Q: Which surface of the target, a bacterial chorismate mutase, does this minibinder cover?

Target: MPQETAPAGDAVPEDLWRLRRSIDNIDAALVHMLAERFRVTREVGVLKAVHRLPPVDVSREEAQVAKLRGMADRAGLDADFAEDFIRRVMAEVVRQHGEIAAERRGS

Starting binder: SDEEEAKLEKGKKKLKKKLKKLMKDNPKKYPPPRRKAIKKLFKLIDEANEESIGLVFILLFLGATDDEDIDLAEKLQDEFYDDLDDDD

Computed backbone of the complex, before any changes:
């Protein structure tokens, strides 16, 4: 685990520094997980364009949202927020799939 | 309490061990970029308390590549919390 020291002199309290460091670690994990997720969905988008497959299965996506909501409830995360978050990620995937499809037609 | 903290730390060690075994046993499902993403969770697990550990399972859900991964994220969450709440 990397070690950081609190800034000297006019620094925030040590407890606040620890919380901010925890947030930084959370942000790093989130970014890495999202980056991997988008890498996989981009590969899916290429396959869909090549094989002219239909859009993402709506019933499967609704099942995933329901599962996330249950997991969020158990974790103490607002389930409405969790749903809004994942739907925004899903919307960005759809946008990227549209771009990939358009690029392949333009080739 | 010391008893609650000991249960939490035991659960964290168990969770990390399960994740390490999954990556070791399933190299095709866990290529290097995904292993790196999951290894970032180990730091979060180490630092987590009862209120924050739930985030780990949400991040596992976000990193899922198929329905098996989603089911696994839910299963790991259920097992973790059931072990904490089990007084039988």
């Amino acid at each position: 685990m990397p070690q950081e020291t609190a800034p000297a002199g006019d620094a925030v309290p040590e407890d606040l520094w620890r919380l901010r460091r925890s947030i930084d670690n959370i942000d790093a994990a989130l970014v890495h997980m999202l980056a991997e997720r988008f890498r996989v969905t981009r590969e899916v988008g290429v396959l869909k364009a090549v094989h002219r497959l239909p859009p993402v299965d709506v019933s499967r996506e609704e099942a995933q949202v329901a599962k996330l909501r249950g997991m969020a409830d158990r974790a103490g995360l607002d389930a409405d927020f969790a749903e809004d978050f994942i739907r925004r990620v899903m919307a960005e995937v759809v946008r990227q799939h549209g771009e990939i499809a358009a690029e392949r037609r333009g080739s | 309490s010391d008893e609650e903290e000991a249960k939490l730390e035991k659960g964290k060690k168990k969770l990390k061990k399960k994740l390490k075994k999954l990556m070791k046993d399933n190299p095709k499902k866990y290529p290097p970029p995904r292993r790196k993403a999951i290894k970032k969770l180990f730091k979060l697990i180490d630092e987590a308390n009862e209120e924050s550990i739930g985030l780990v399972f949400i991040l596992l859900f976000l990193g899922a590549t198929d329905d098996e991964d989603i089911d696994l994220a839910e299963k790991l969450q259920d097992e973790f919390y059931d072990d904490l709440d089990d007084d039988d």

A: A mostly helical face. The binder's second helix lies along the target's Asn25 to Glu36, its third meets nonpolar residues including Leu68, Met71 and Ile86, and its fourth faces Arg60, Lys67 and Arg74. All structures and binding effects here are computed, and none is measured.

Q: The binder's Glu74 touches the target's Met71 and forms a salt bridge with Lys67. Does E74D increase binding, decrease it or leave it unchanged?

A: It is predicted to be about unchanged. The mutant's pose is uncertain, so whether the shorter acid still reaches Lys67 is unknown. The parent stays.

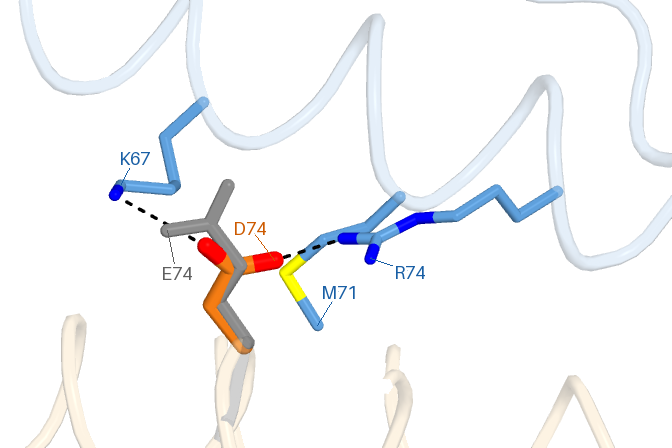
E74D beside the target's Lys67, Met71 and Arg74, with the old side chain gray, the new one orange and target residues blue. Only one of the repeated predictions is pictured each time, with dashes for its possible hydrogen bonds; only those that persist from model to model count as bonds in the text.

Q: The binder's Lys40 rests on the target's Ala29 and His32. Does K40L make it a weaker binder?

A: Stronger, in fact, by prediction. Leucine keeps those contacts, and probably suits a spot that calls for hydrocarbon more than charge. This becomes the parent.

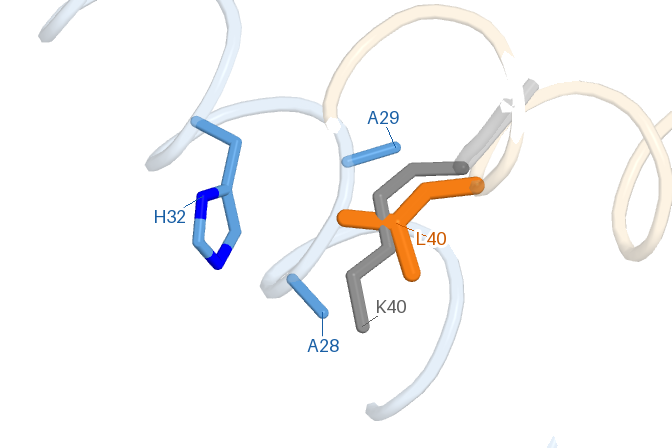
K40L with the target's Ala28, Ala29 and His32.

Q: The binder's Leu41 sits against the target's Met33. Is L41Y an improvement or a regression?

A: A large predicted regression, so it is dropped. No reliable pose emerges, but the bulky ring and its hydroxyl may not fit there.

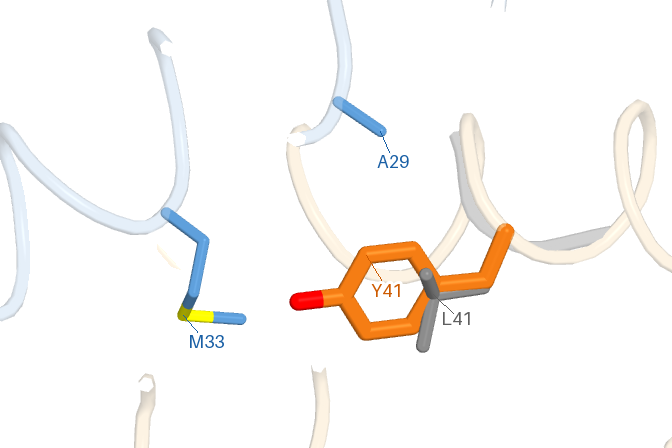
L41Y with the target's Ala29 and Met33.

Q: What's the verdict on D82Q, where the binder's aspartate pairs with the target's Arg74?

A: No real difference is predicted, and the parent stays. Glutamine makes no lasting contact. The bridge seems dispensable, perhaps because the binder's Asp78 also pairs with Arg74.

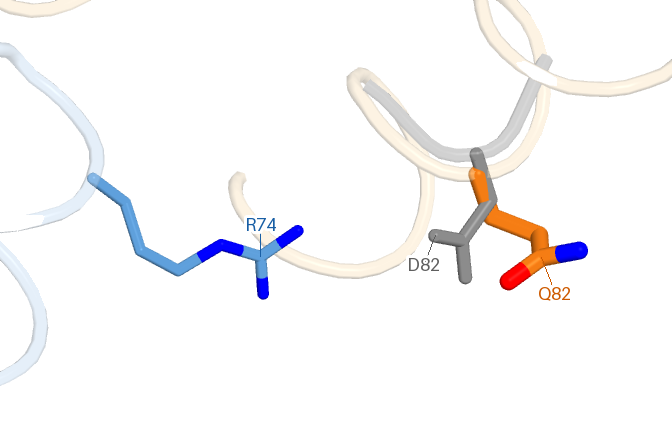
D82Q with the target's Arg74.

Q: The binder's Gly54 grazes the target's Ala75, and its Tyr81 lies against Arg74. Is G54F with Y81W deleterious?

A: Yes, severely so in the prediction, and both are dropped. The pose is unresolved. Each change adds bulk, so crowding is plausible, but neither can be singled out.

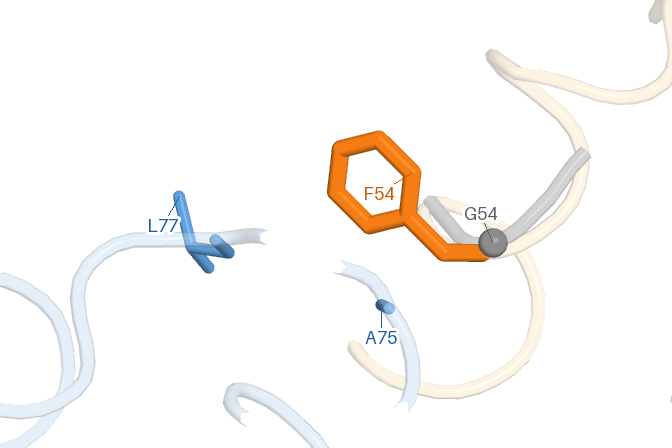
G54F with the target's Ala75 and Leu77.

Q: The binder's Phe61 nestles among the target's Gln64, Lys67, Leu68, Met71 and Ile86. Does F61I enhance binding?

A: No, predicted binding is greatly diminished, and phenylalanine stays. There is no dependable pose, but a smaller, branched side chain probably cannot fill the ring's space.

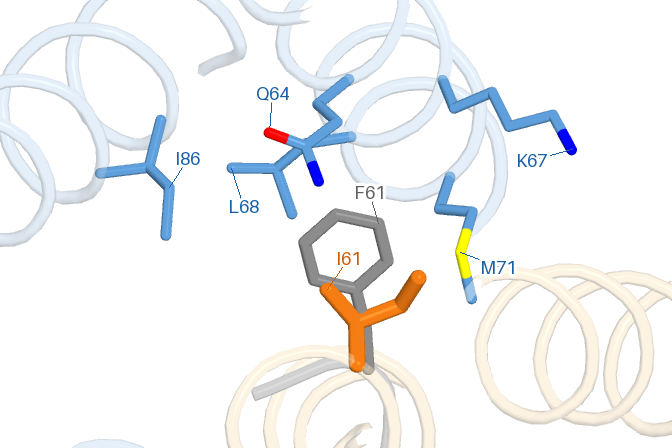
F61I with the target's Gln64, Lys67, Leu68, Met71 and Ile86.

Q: How would you classify F61E with D78L, replacing that same ring and a binder aspartate bridged to the target's Arg74?

A: As a large predicted decrease, with no trustworthy pose, so neither is kept. Putting charge in a nonpolar pocket and removing a salt bridge could each contribute.

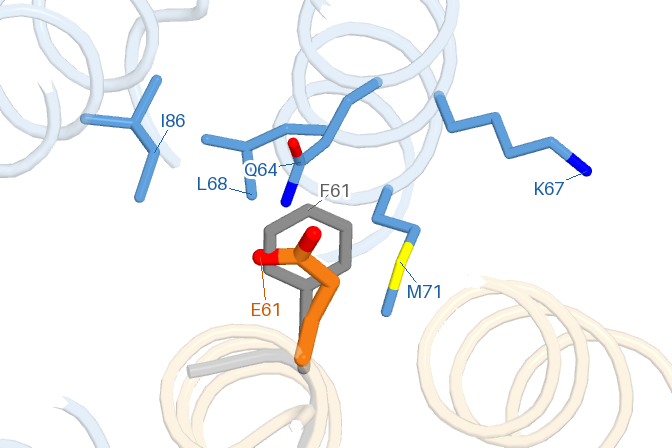
F61E with the target's Gln64, Lys67, Leu68, Met71 and Ile86.

Q: The binder's Leu59 touches the target's Leu30. Its Gln77 lies against Met71 and Arg74, hydrogen-bonding to Met71's backbone. Does L59I with Q77R weaken binding?

A: Yes, it is predicted to be far weaker, and the parent stays. The pose is uncertain. The new arginine might repel the target's Arg74, or isoleucine might fit poorly against Leu30.

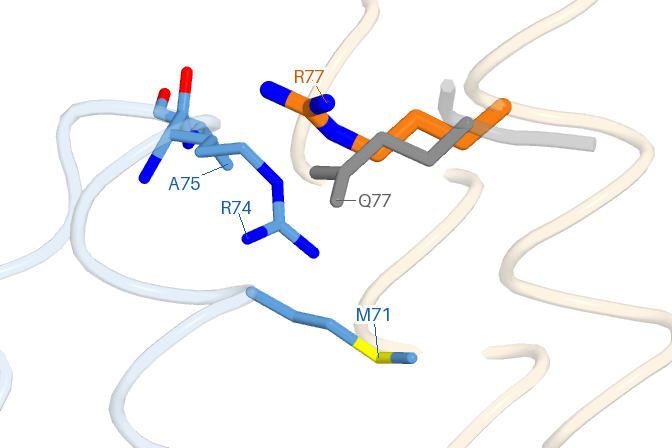
Q77R with the target's Met71, Arg74 and Ala75.

Q: The binder's Leu40 covers the target's Ala29 and His32, while its Phe57 just brushes Met71. Is L40M with F57L a step forward or back?

A: A long step back, by prediction, so both are discarded. With no reliable pose, the cause is unclear. Phe57 could be supporting the binder's own fold.

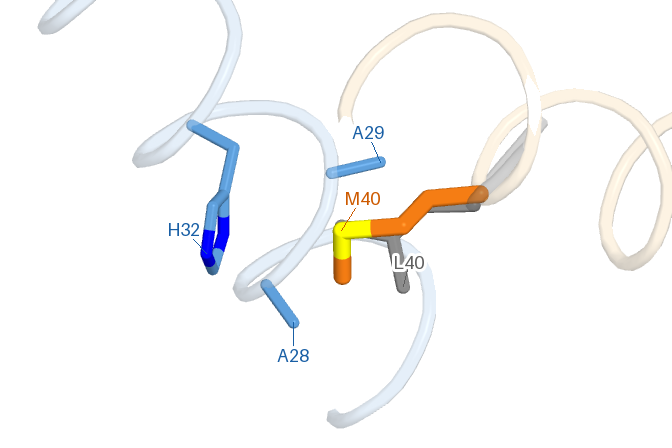
L40M with the target's Ala28, Ala29 and His32.

Q: The binder's Leu44 contacts the target's Asn25, Ile26 and Ala29. What's the verdict on L44V?

A: Favorable: binding is predicted to be stronger, making this the parent. Valine keeps Asn25 and Ile26 but leaves Ala29, and the binder's Phe61 gains a backbone hydrogen bond to the target's Arg37. The smaller side chain may let the binder settle closer.

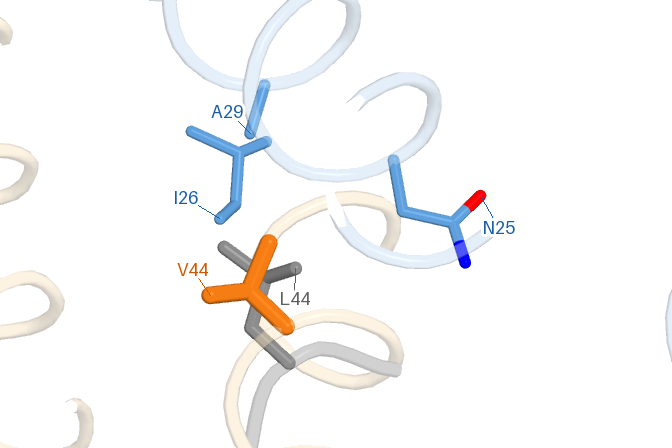
L44V with the target's Asn25, Ile26 and Ala29.

Q: The binder's Ile38 skims the target's Met33. Its Phe61 now has that Arg37 bond and touches Gln64, Leu68, Met71 and Ile86. Is I38V with F61L harmful?

A: Yes, the predicted harm is large, and neither is kept. Val38 still skims Met33, but Leu61 retains only Leu68 and Met71, and the binder's Val44 loses the target's Asn25. An underfilled pocket is the likely cause, consistent with F61I, though I38V may contribute.

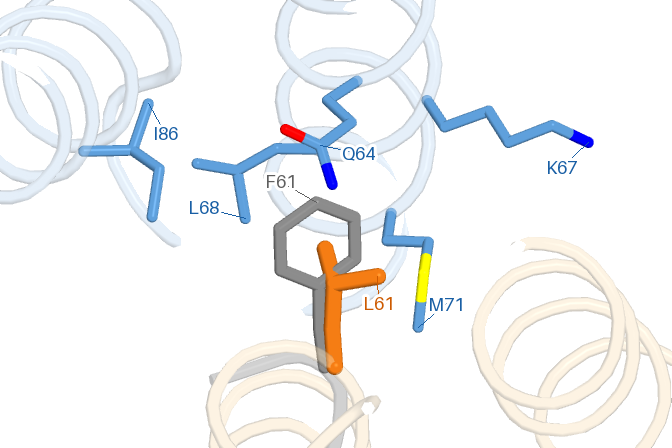
F61L with the target's Gln64, Lys67, Leu68, Met71 and Ile86.

Q: The binder's Pro33 rests against the target's Arg39. Is binding enhanced by P33W?

A: No, it is predicted to fall sharply, so proline stays. Tryptophan touches the target's Glu36 as well as Arg39, the binder's Arg34 gains a salt bridge to Glu36, and its Asp78 packs against Arg74. Yet Phe61's bond to Arg37 disappears. The large ring may shift the binder, or proline may be needed to shape its helix.

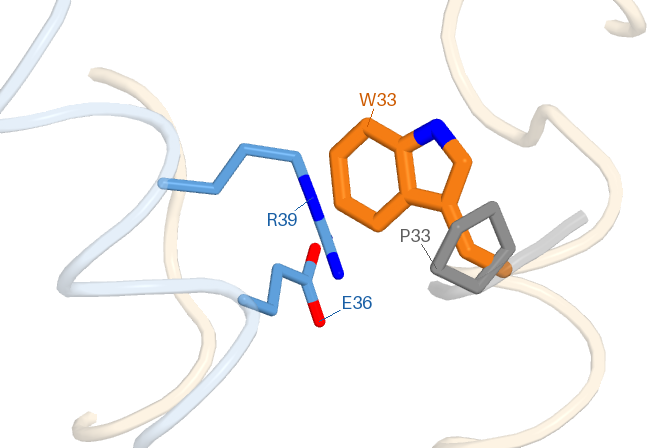
P33W with the target's Glu36 and Arg39.

Q: The binder's Val44 meets the target's Asn25 and Ile26, and its loop residue Glu51 hardly reaches Ala75. How would you classify V44L with E51K?

A: As a predicted decrease, so the parent stays. Both positions keep their contacts, but Phe61 loses its bond to Arg37. That mirrors L44V and suggests leucine is less suitable, although the charge reversal could also matter.

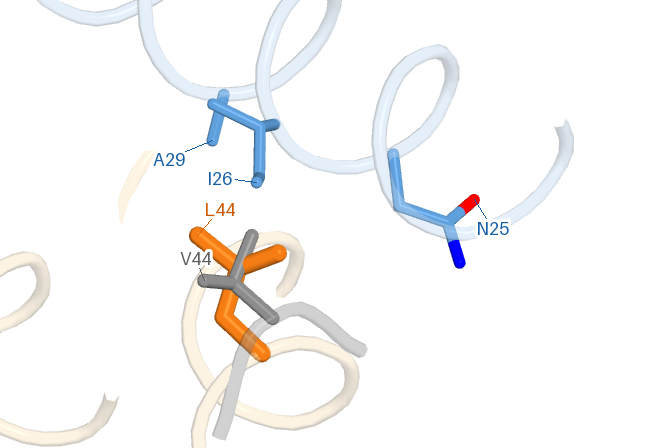
V44L with the target's Asn25, Ile26 and Ala29.

Q: Lys20, in the binder's first helix, has no stable target contact. Does K20R give a weaker binder?

A: Just an equivalent one, by prediction, and it is not kept. Arginine makes no stable contact either, and preserving a charge away from the interface probably alters little.

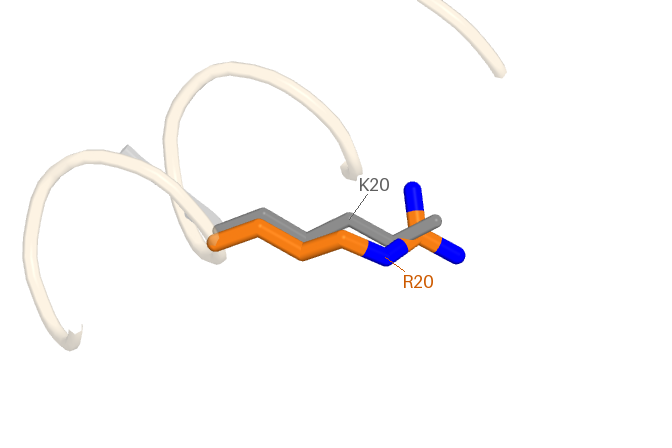
K20R, with no target residue near enough to draw.

Q: The binder's Lys43 touches the target's Asn25, and its Leu55 touches Ile26. Is K43V with L55G an improvement or a regression?

A: A predicted improvement, and both enter the parent. Valine keeps Asn25, while glycine gives up Ile26 and only grazes Ala75. Less bulk may ease the fit, but the contacts don't explain the gain or show which change brings it.

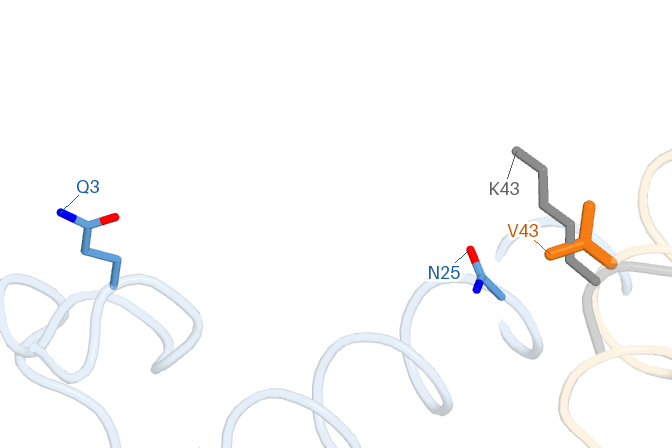
K43V with the target's Gln3 and Asn25.

Q: The binder's Lys39 makes no lasting contact, and its Gln77 still touches the target's Met71 and Arg74, with the hydrogen bond to Met71's backbone. What's the verdict on K39N with Q77M?

A: Favorable: stronger predicted binding, and both are kept. Asn39 makes no lasting contact either. Met77 loses the hydrogen bond but lies against Met71, Arg74 and now Ala75, while the binder's Glu74 slips off Met71. Nonpolar packing may outweigh the lost bond, though K39N could share the credit.

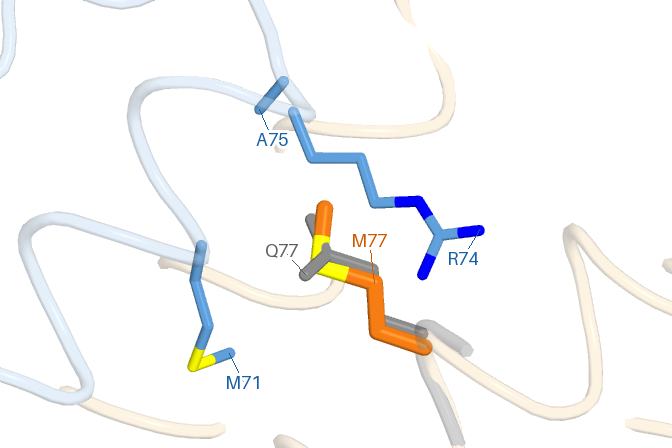
Q77M with the target's Met71, Arg74 and Ala75.

Q: Which design is best overall?

A: That last mutant, carrying K39N, K40L, K43V, L44V, L55G and Q77M. It is predicted to bind far better than the start, with a confidently modelled interface.

Final binder: SDEEEAKLEKGKKKLKKKLKKLMKDNPKKYPPPRRKAINLLFVVIDEANEESIGGVFILLFLGATDDEDIDLAEKLMDEFYDDLDDDD

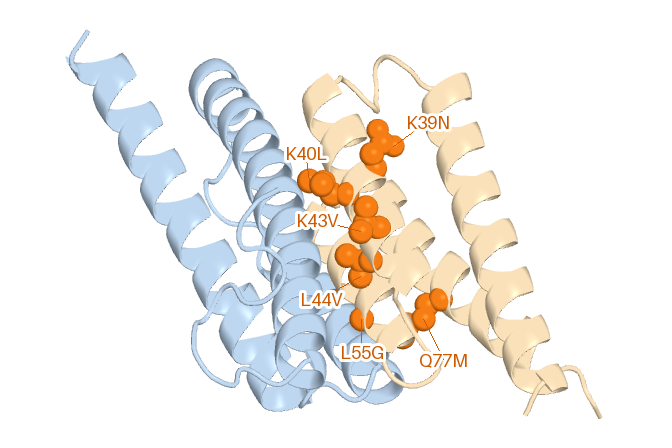
The final complex, with the target pale blue, the binder pale orange and side chains that differ from the start as orange spheres.

Q: What does this target want from a binder?

A: The predictions favor aromatic Phe61 in the pocket around the target's Leu68, Met71 and Ile86. Along the binder's second helix, they favor modest nonpolar side chains: Leu40 against the target's Ala29 and His32, Leu41 against Met33, and the smaller Val44 against Ile26. The binder's Val43, Gly55, Asn39 and Met77 are supported only as parts of paired changes.

The final model also sets the binder's acids against the target's basic residues: Asp67 with Arg60, Asp71 and Glu74 with Lys67, and Asp78 with Arg74. The bridge from Asp82 appears optional.

The predictions argue against smaller or charged replacements for Phe61 and large rings at binder positions 33 and 41. More tentatively, they disfavor added bulk at 54 and 81 together, and a positive charge at 77, beside the target's Arg74.